Mutating a minibinder against a LysR family regulator

The target is a LysR family DNA-binding transcriptional regulator from Actinomycetes.

Target sequence: MRLRQLTYFVTVADHGSIRKAADALFIAQPSLSAQLAALEREVGGPLLNRQARGVTLTPAGRVFLREARVTLAAAERAKRFATLALGGEQGDLRFATVLSIAAGLVPDALLAWRSRRPGVRAFLQEYRSSRELERYTAQGLHDFAVGPKPSTAFEVTEFIGSEEFVVVLPQGDELLSSASVDIARLGDRPWVLFSRDHGLSSIHDDIFATVGIAPESAVFTSQTDVAVRLATVGLGPTIVPDNVVPPPLRRFARSLATPLTRDLYVYGTAPVPNLAKAFLDELRNVCAAPKR

Starting binder: GFDIDDEFLDVLDKVEDTMGEFYDEDYDFDDDDYDDDYFMDDNPEDWKKLYELYKEYYNYLKKGDKENAKKVYNKIYDFFKEVIRRQR

Co-folded model of the target and the binder:
């Protein structure tokens, strides 16, 4: 079994067509068909269903696709880490995080980090929940994660800082005259909330249970920055990390009367590359900086 | 029957990167035939013939004989079109 065969299989799965995959790879369709047939013989059965126009995956093909992506990522990672160990400063910054951290801390940290490294590419993968982030980090799909404390052990786990949660209030809300807001006072309002697969959804549930409120109506969104926008135009309060609120909208944000923070960690299955250490320093700087 | 083995795969690996050189220069397909998506058939003789064509292509590449390599490239596509037509 060869890495080239995995690349070909993934490309066919992505395009849904042997012809389209062959075009994208700049190879002859007979060559691609032969490589796929050899792969299926080695695995011991069909990975693709043949159709008059295009291909679909068999059950074995769906399993194999997931593992093939991991294998190809690991091979590429081996090359990158070896290059960095040989003293190269050229390389890709590859990391993952959750939606709220991607919308909050990461842009400022990445800008500061990249300002001294204009030729380096950065690849950010966002996941909807910390559970997904942990799972895919354990599979090696990226070099490290930035997120809440992982529930399982990783080779590397390092504290980077904390972020504070704020409430974003509608324009004209009377509580904007206060320096801080008691969430219990918002129980009679409609709210902007997150869809169940968004990591902040469970944080909202915990807050509401703790203060003893149940919002009577809500607007739901899957996007952290959309929630902030919806709140400010008048659809109801929401709660997000303070770093998520962009400067023009910070006048709508208020501290919680009972502060709520979230500790943030870097974690992964291998030591953090030297290229990434400077990025982690910028993340620490952003966590330490006052946002108001 | 014909076995797809490491020798056949070695020949494919050596040549398939070179075939892109001929792909965009020729309009050697009828557009109607090119739209079809088919696997190769299970006929061992068709697979053996395909292997022999790839091996011939590789031999001309080793000699630096691009003119004859291109002729064999076209034969590979003609054979592929024939296999597809038998499946329609």
């Amino acid at each position: 079994m060869r890495l080239r065969q995995l690349t070909y299989f993934v490309t066919v799965a992505d395009h849904g067509s042997i012809r389209k995959a062959a075009d994208a790879l700049f190879i002859a369709q007979p060559s691609l068909s032969a490589q796929l047939a050899a792969l299926e013989r080695e695995v011991g059965g069909p990975l693709l269903n043949r159709q008059a126009r295009g291909v679909t995956l068999t059950p074995a093909g769906r399993v194999f696709l997931r593992e093939a992506r991991v294998t190809l990522a690991a091979a590429e990672r081996a090359k990158r880490f070896a290059t960095l160990a040989l003293g190269g400063e050229q390389g890709d910054l590859r990391f993952a995080t959750v939606l709220s951290i991607a919308a909050g801390l990461v842009p400022d940290a990445l800008l500061a980090w990249r300002s001294r490294r204009p030729g380096v590419r950065a690849f950010l993968q966002e996941y909807r929940s910390s559970r997904e982030l942990e799972r895919y980090t354990a599979q090696g799909l990226h070099d490290f994660a930035v997120g809440p404390k992982p529930s399982t052990a990783f080779e590397v786990t390092e504290f980077i800082g904390s972020e504070e949660f704020v409430v974003v209030l509608p324009q004209g809300d009377e509580l904007l005259s206060s320096a801080s807001v008691d969430i219990a006072r918002l129980g009679d309002r409609p709210w902007v909330l997150f869809s169940r697969d968004h990591g902040l959804s469970s944080i909202h549930d915990d807050i509401f249970a703790t203060v003893g409120i149940a919002p009577e109506s809500a607007v739901f969104t899957s996007q952290t920055d959309v929630a902030v926008r919806l709140a400010t135009v008048g659809l109801g309060p929401t709660i997000v990390p303070d770093n998520v609120v962009p400067p023009p909208l910070r006048r709508f944000a208020r501290s919680l009367a009972t502060p709520l923070t979230r500790d943030l960690y870097v974690y992964g299955t291998a030591p953090v590359p030297n290229l990434a250490k400077a990025f982690l320093d910028e993340l620490r700087n952003v966590c330490a900086a006052p946002k108001r | 029957g014909f076995d797809i083995d490491d020798e056949f795969l070695d020949v494919l690996d050596k040549v398939e990167d070179t075939m892109g050189e001929f792909y965009d220069e020729d309009y050697d397909f009828d557009d109607d035939d090119y739209d079809d998506d088919y696997f190769m058939d299970d006929n061992p003789e068709d697979w053996k013939k395909l292997y022999e064509l790839y091996k011939e292509y590789y031999n001309y590449l080793k000699k630096g004989d691009k003119e004859n390599a291109k002729k064999v490239y076209n034969k590979i596509y003609d054979f592929f079109k024939e296999v597809i037509r038998r499946q329609r």

Nothing here is measured in a lab: every structure and every outcome is a computed prediction.

Step 1. Once Phe2Trp + Tyr38Phe + Phe39Leu + Tyr54Arg is made, the predicted interaction is severely undermined. In the parent sequence, loop residue Phe39 rests against target Ile18, Leu48, Arg50 and Val55, while Tyr54 in helix 2 hydrogen-bonds to target Ser31. The variant cannot be placed reliably, so no single mutation can be blamed.

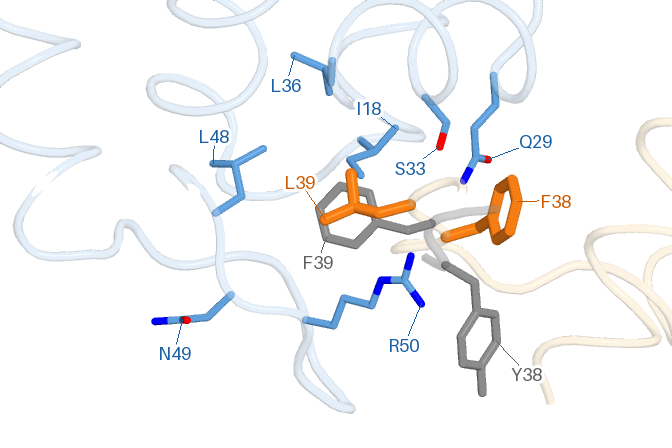
Phe39Leu and Tyr38Phe near target Ile18, Leu48 and Arg50, with old side chains gray, new ones orange and target residues blue. Only one of the repeated predictions is pictured each time, with dashes for its possible hydrogen bonds; the discussion ignores those that don't recur across predictions.

Step 2. Glu16Asp + Asp17Asn + Asp36Glu + Gln87Glu is evaluated, and the predicted verdict is neutral. In helix 1, the shorter Asp16 keeps the salt bridge to target Arg4 and hydrogen bonds to target Tyr8 and Gln35. Binder Asn17 gives up its bridge to Arg4, which appears dispensable in this combination. The parent sequence stays.

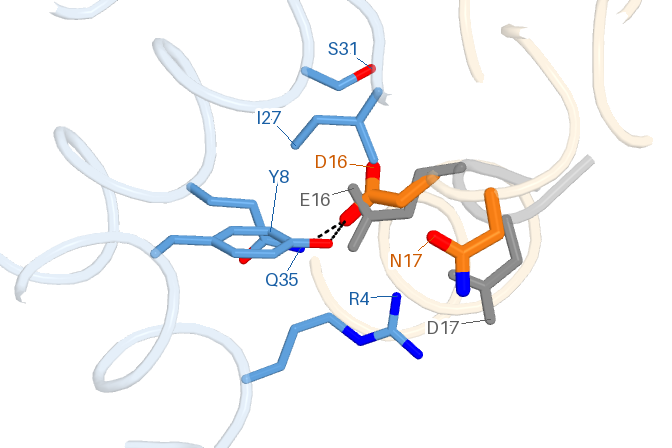
Glu16Asp and Asp17Asn with target Arg4, Tyr8 and Gln35.

Step 3. The bottom line on Gln87Arg is that predicted binding is unaffected. Gln87 in helix 3 hydrogen-bonds to target Arg50, whereas the like-charged arginine only grazes it. That bond probably contributes little, and the mutation is not kept.

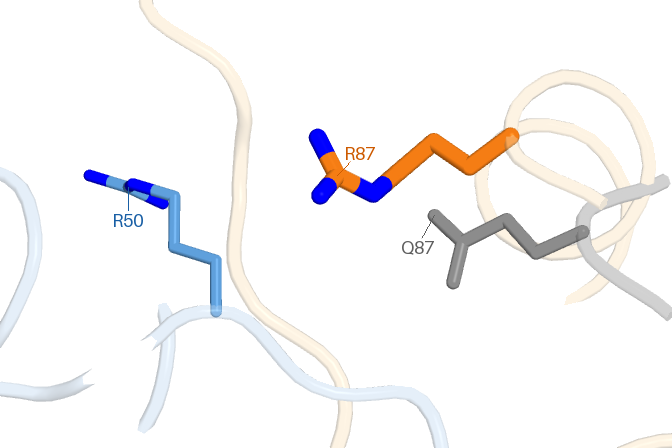
Gln87Arg beside target Arg50.

Step 4. With Phe39Met in place, the modelled interaction is strengthened. Methionine retains target Ile18 and Leu48 and trades Arg50 and Val55 for Leu36 and Ala37. A flexible nonpolar chain may fit this hydrophobic patch better than a rigid ring. This variant becomes the parent sequence.

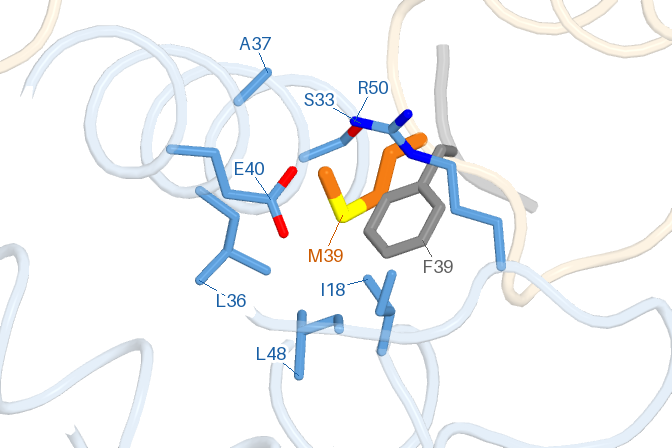
Phe39Met among target Ile18, Leu36, Ala37 and Leu48.

Step 5. For Asp28Tyr, the computed verdict is neutral. This loop aspartate only brushes target Arg19, and tyrosine finds no lasting partner, so little is lost or gained. The parent sequence is unchanged.

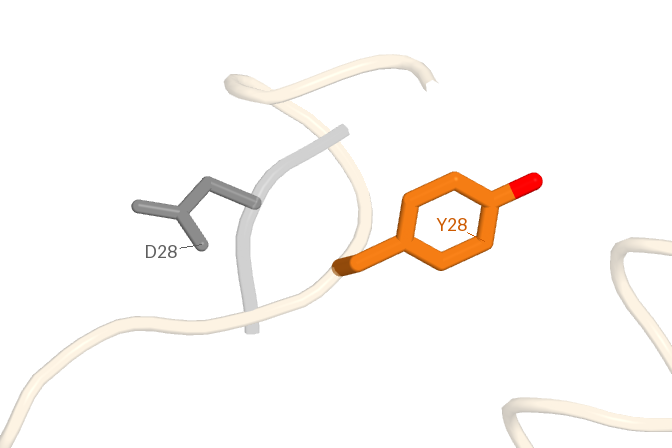
Asp28Tyr, with the old binder overlaid on the new pose and no target residue close enough to draw.

Step 6. Asp31Gln + Asp36Val + Asp37Asn + Met39Glu comes down to poorer predicted binding. Binder Val36 loses a salt bridge to target Arg19, and Asn37 loses hydrogen bonds to target Ser17 and the Ile18 backbone. Binder Glu39 pairs with target Arg50 but abandons the hydrophobic patch and approaches the like charge of target Glu40. Any of these could contribute, and the set is dropped.

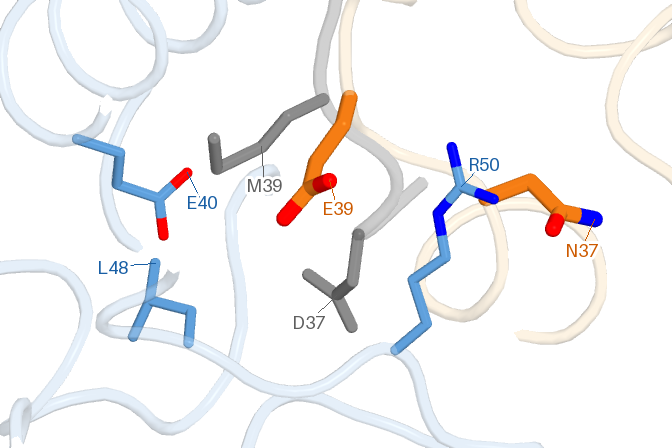
Asp37Asn and Met39Glu near target Glu40, Leu48 and Arg50, with the old binder overlaid on the new pose.

Step 7. Once Asp28Tyr + Asp41Asn + Asp46Asn + Tyr57Ile is made, the predicted interaction is greatly strengthened. None of these loop and helix 2 positions holds a steady target contact before or after, so their contacts do not explain the gain. Removing three negative charges from a very acidic binder might ease internal repulsion, although Asp28Tyr alone is neutral. Elsewhere, binder Asp3 gains a salt bridge to target Arg41, while binder Glu16 loses one to target Arg4. All four mutations enter the parent sequence.

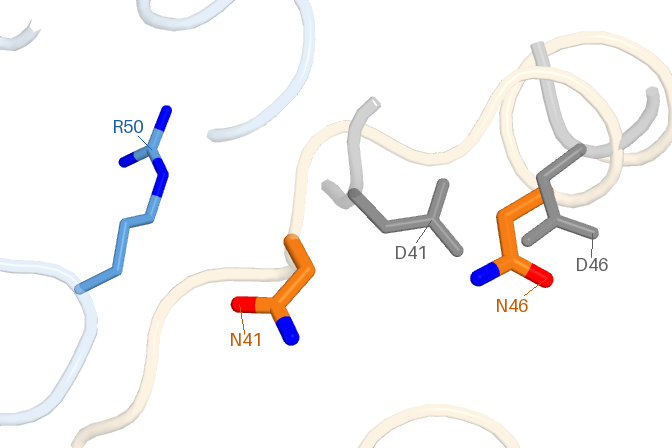
Asp41Asn and Asp46Asn with target Arg50.

Step 8. Leu9Ile + Asp37Asn + Met39Trp + Asp42Ile is evaluated, and the predicted verdict is a large loss. Binder Ile9 keeps leucine's partners, but Asn37 forfeits hydrogen bonds to target Ser17 and the backbone of Ile18, Arg19 and Gly54. The bulky Trp39 leaves target Leu36 and Leu48, and Ile42 cannot form aspartate's salt bridge to target Arg41. Both variants carrying Asn37 fare worse, suggesting a preference for a carboxylate, though neither isolates it.

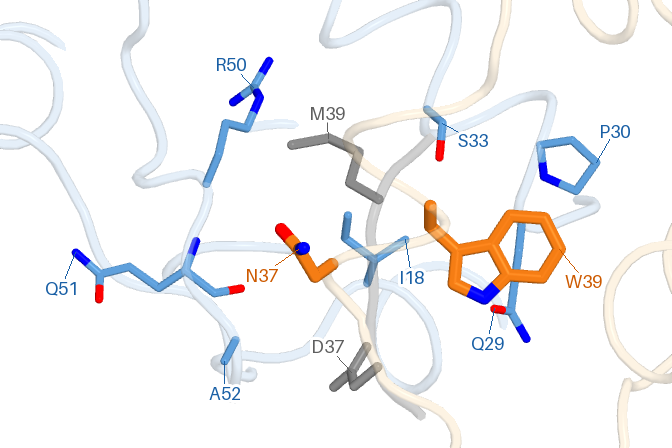
Met39Trp and Asp37Asn with target Ile18, Gln29, Pro30 and Arg50.

Step 9. The bottom line on Leu12Phe + Glu16Arg + Tyr38Leu + Leu50Val is much poorer predicted binding. In the parent sequence, Leu12 lies against target Gln35, Tyr38 against target Ala52 and Arg53, and Leu50 against target Pro30, while Glu16 hydrogen-bonds to the backbone of target Ala28. Reversing a charge near target Arg4 could be costly, but the variant yields no trustworthy arrangement in which to check.

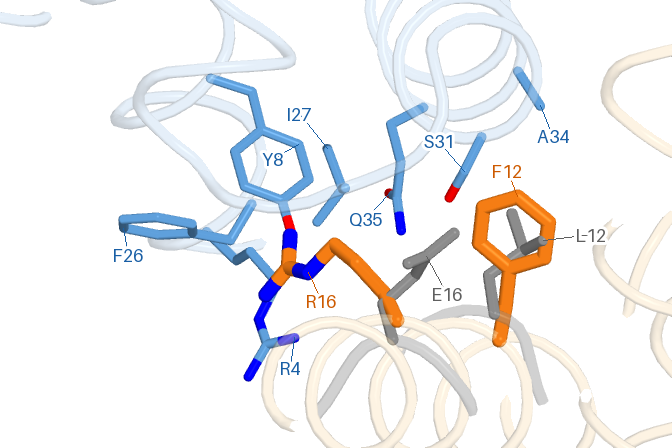
Glu16Arg and Leu12Phe overlaid on the earlier pose, near target Arg4, Ile27 and Gln35.

Step 10. With Leu9Phe alone, the modelled interaction is sharply undermined. Both side chains sit on helix 1 against target Arg2, Gln35 and Ala38. However, binder Ile4 loses target Ala34 and Ala38, and binder Asp3 loses target Arg41. The larger ring plausibly pushes the binder's N-terminal segment away.

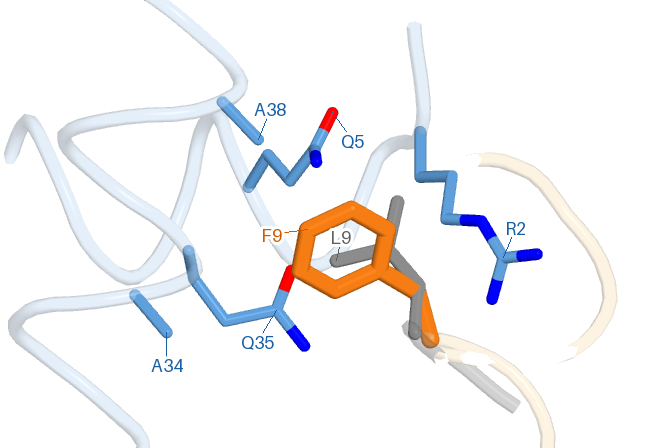
Leu9Phe against target Arg2, Gln35 and Ala38.

Step 11. For Ile4Tyr + Leu9Gln + Tyr23Val + Tyr77Trp, the computed verdict is a heavy loss. Binder Gln9 exchanges nonpolar packing for hydrogen bonds to target Arg2 and Glu42, and Val23 no longer reaches target Phe26. Binder Tyr4 and Trp77 both find surfaces to lean on, but the whole binder shifts. The new contacts apparently cannot replace the original fit.

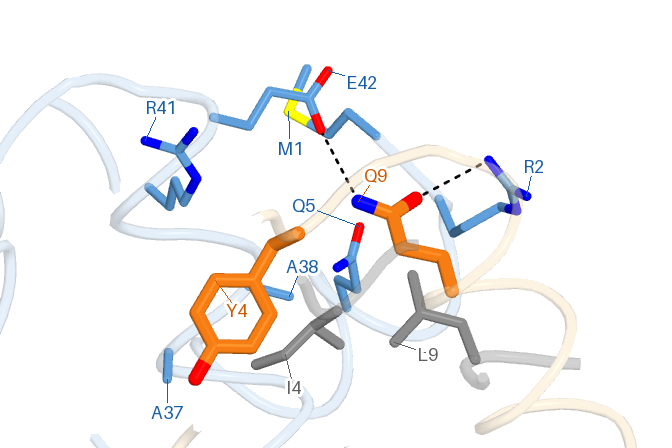
Leu9Gln and Ile4Tyr with target Arg2, Ala38, Arg41 and Glu42.

Step 12. Phe2Gly + Asp10Gln + Asp13Trp + Phe29Asn comes down to far poorer predicted binding. On helix 1 of the parent sequence, Asp10 forms a salt bridge to target Arg2, and Asp13 to both Arg2 and Arg4. Binder Trp13 lies across these arginines and still hydrogen-bonds to target Gln35, but all those bridges disappear. Lost charge pairing is a likely cause, though the two loop mutations may contribute.

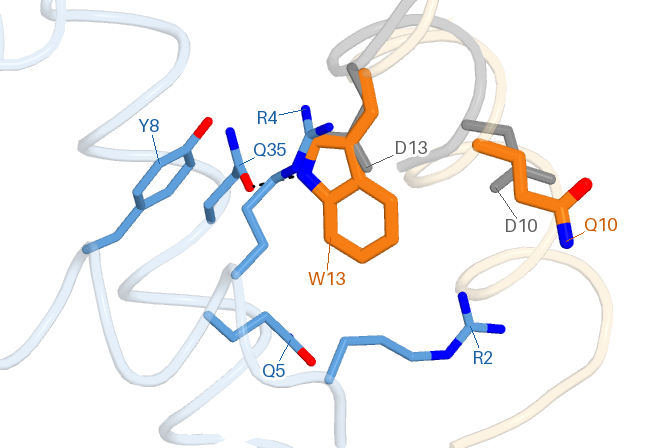
Asp13Trp and Asp10Gln with target Arg2, Arg4 and Gln35.

Step 13. Once Leu9Asp is made, the predicted interaction is badly undermined. Aspartate keeps only a glancing contact with target Ala38, and the binder shifts. Despite the nearby positive charge of target Arg2, this site seems to need nonpolar bulk of about leucine's size.

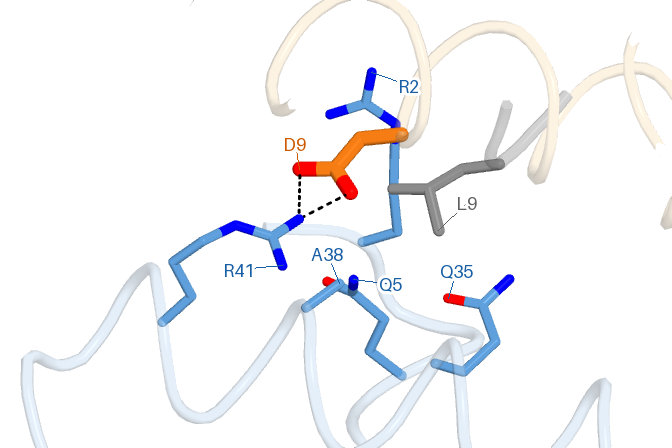
Leu9Asp near target Arg2, Gln35 and Ala38.

Step 14. Tyr34Leu is evaluated, and the predicted verdict is neutral. Neither side chain at this loop position engages the target steadily. Nearby binder Asp36 gains a salt bridge to target Arg19 without evident benefit, and the parent sequence stays.

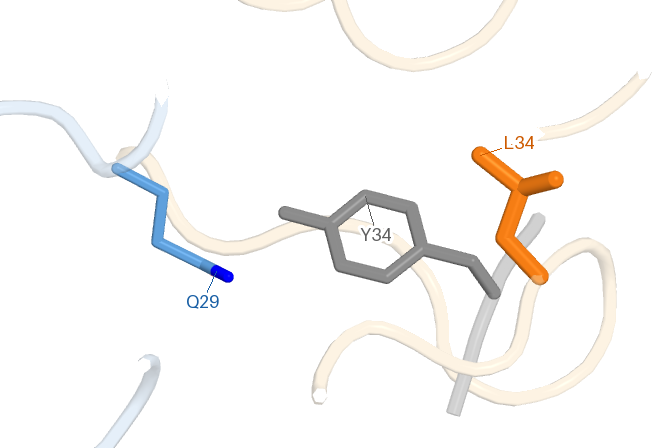
Tyr34Leu with target Gln29.

The best design comes from step 7, carries Asp28Tyr + Phe39Met + Asp41Asn + Asp46Asn + Tyr57Ile, and is predicted to bind far better than the start.

Final binder: GFDIDDEFLDVLDKVEDTMGEFYDEDYYFDDDDYDDDYMMNDNPENWKKLYELYKEIYNYLKKGDKENAKKVYNKIYDFFKEVIRRQR

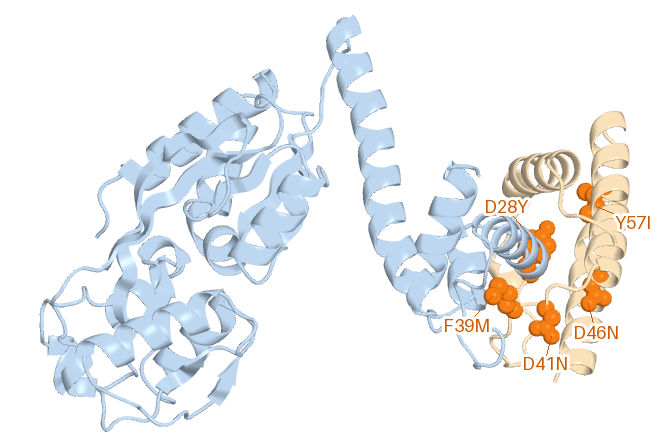
The final complex, target pale blue and binder pale orange, with side chains that differ from the start as orange spheres.

For this target, the predictions favor an acidic face on binder helix 1, with Asp6, Asp10 and Asp13 meeting target Arg2 and Asp13 also reaching Arg4. Single mutations support leucine at binder position 9, over an aromatic or an acid, and flexible methionine at 39 against target Ile18, Leu36 and Leu48. Combined mutations suggest keeping binder Asp37 for its hydrogen bonds around target Ser17, avoiding glutamate or tryptophan at 39, and preserving the charges at 10 and 13.

Binder Trp47, Leu50, Ile76 and Phe80 supply nonpolar cover for the target helix from Gln29 to Ala37, though none is tested alone. Binder positions 28, 34 and 87 tolerate the changes tried. The predictions also favor Tyr28, Asn41, Asn46 and Ile57 as a group, so binder positions outside the direct contacts deserve attention too.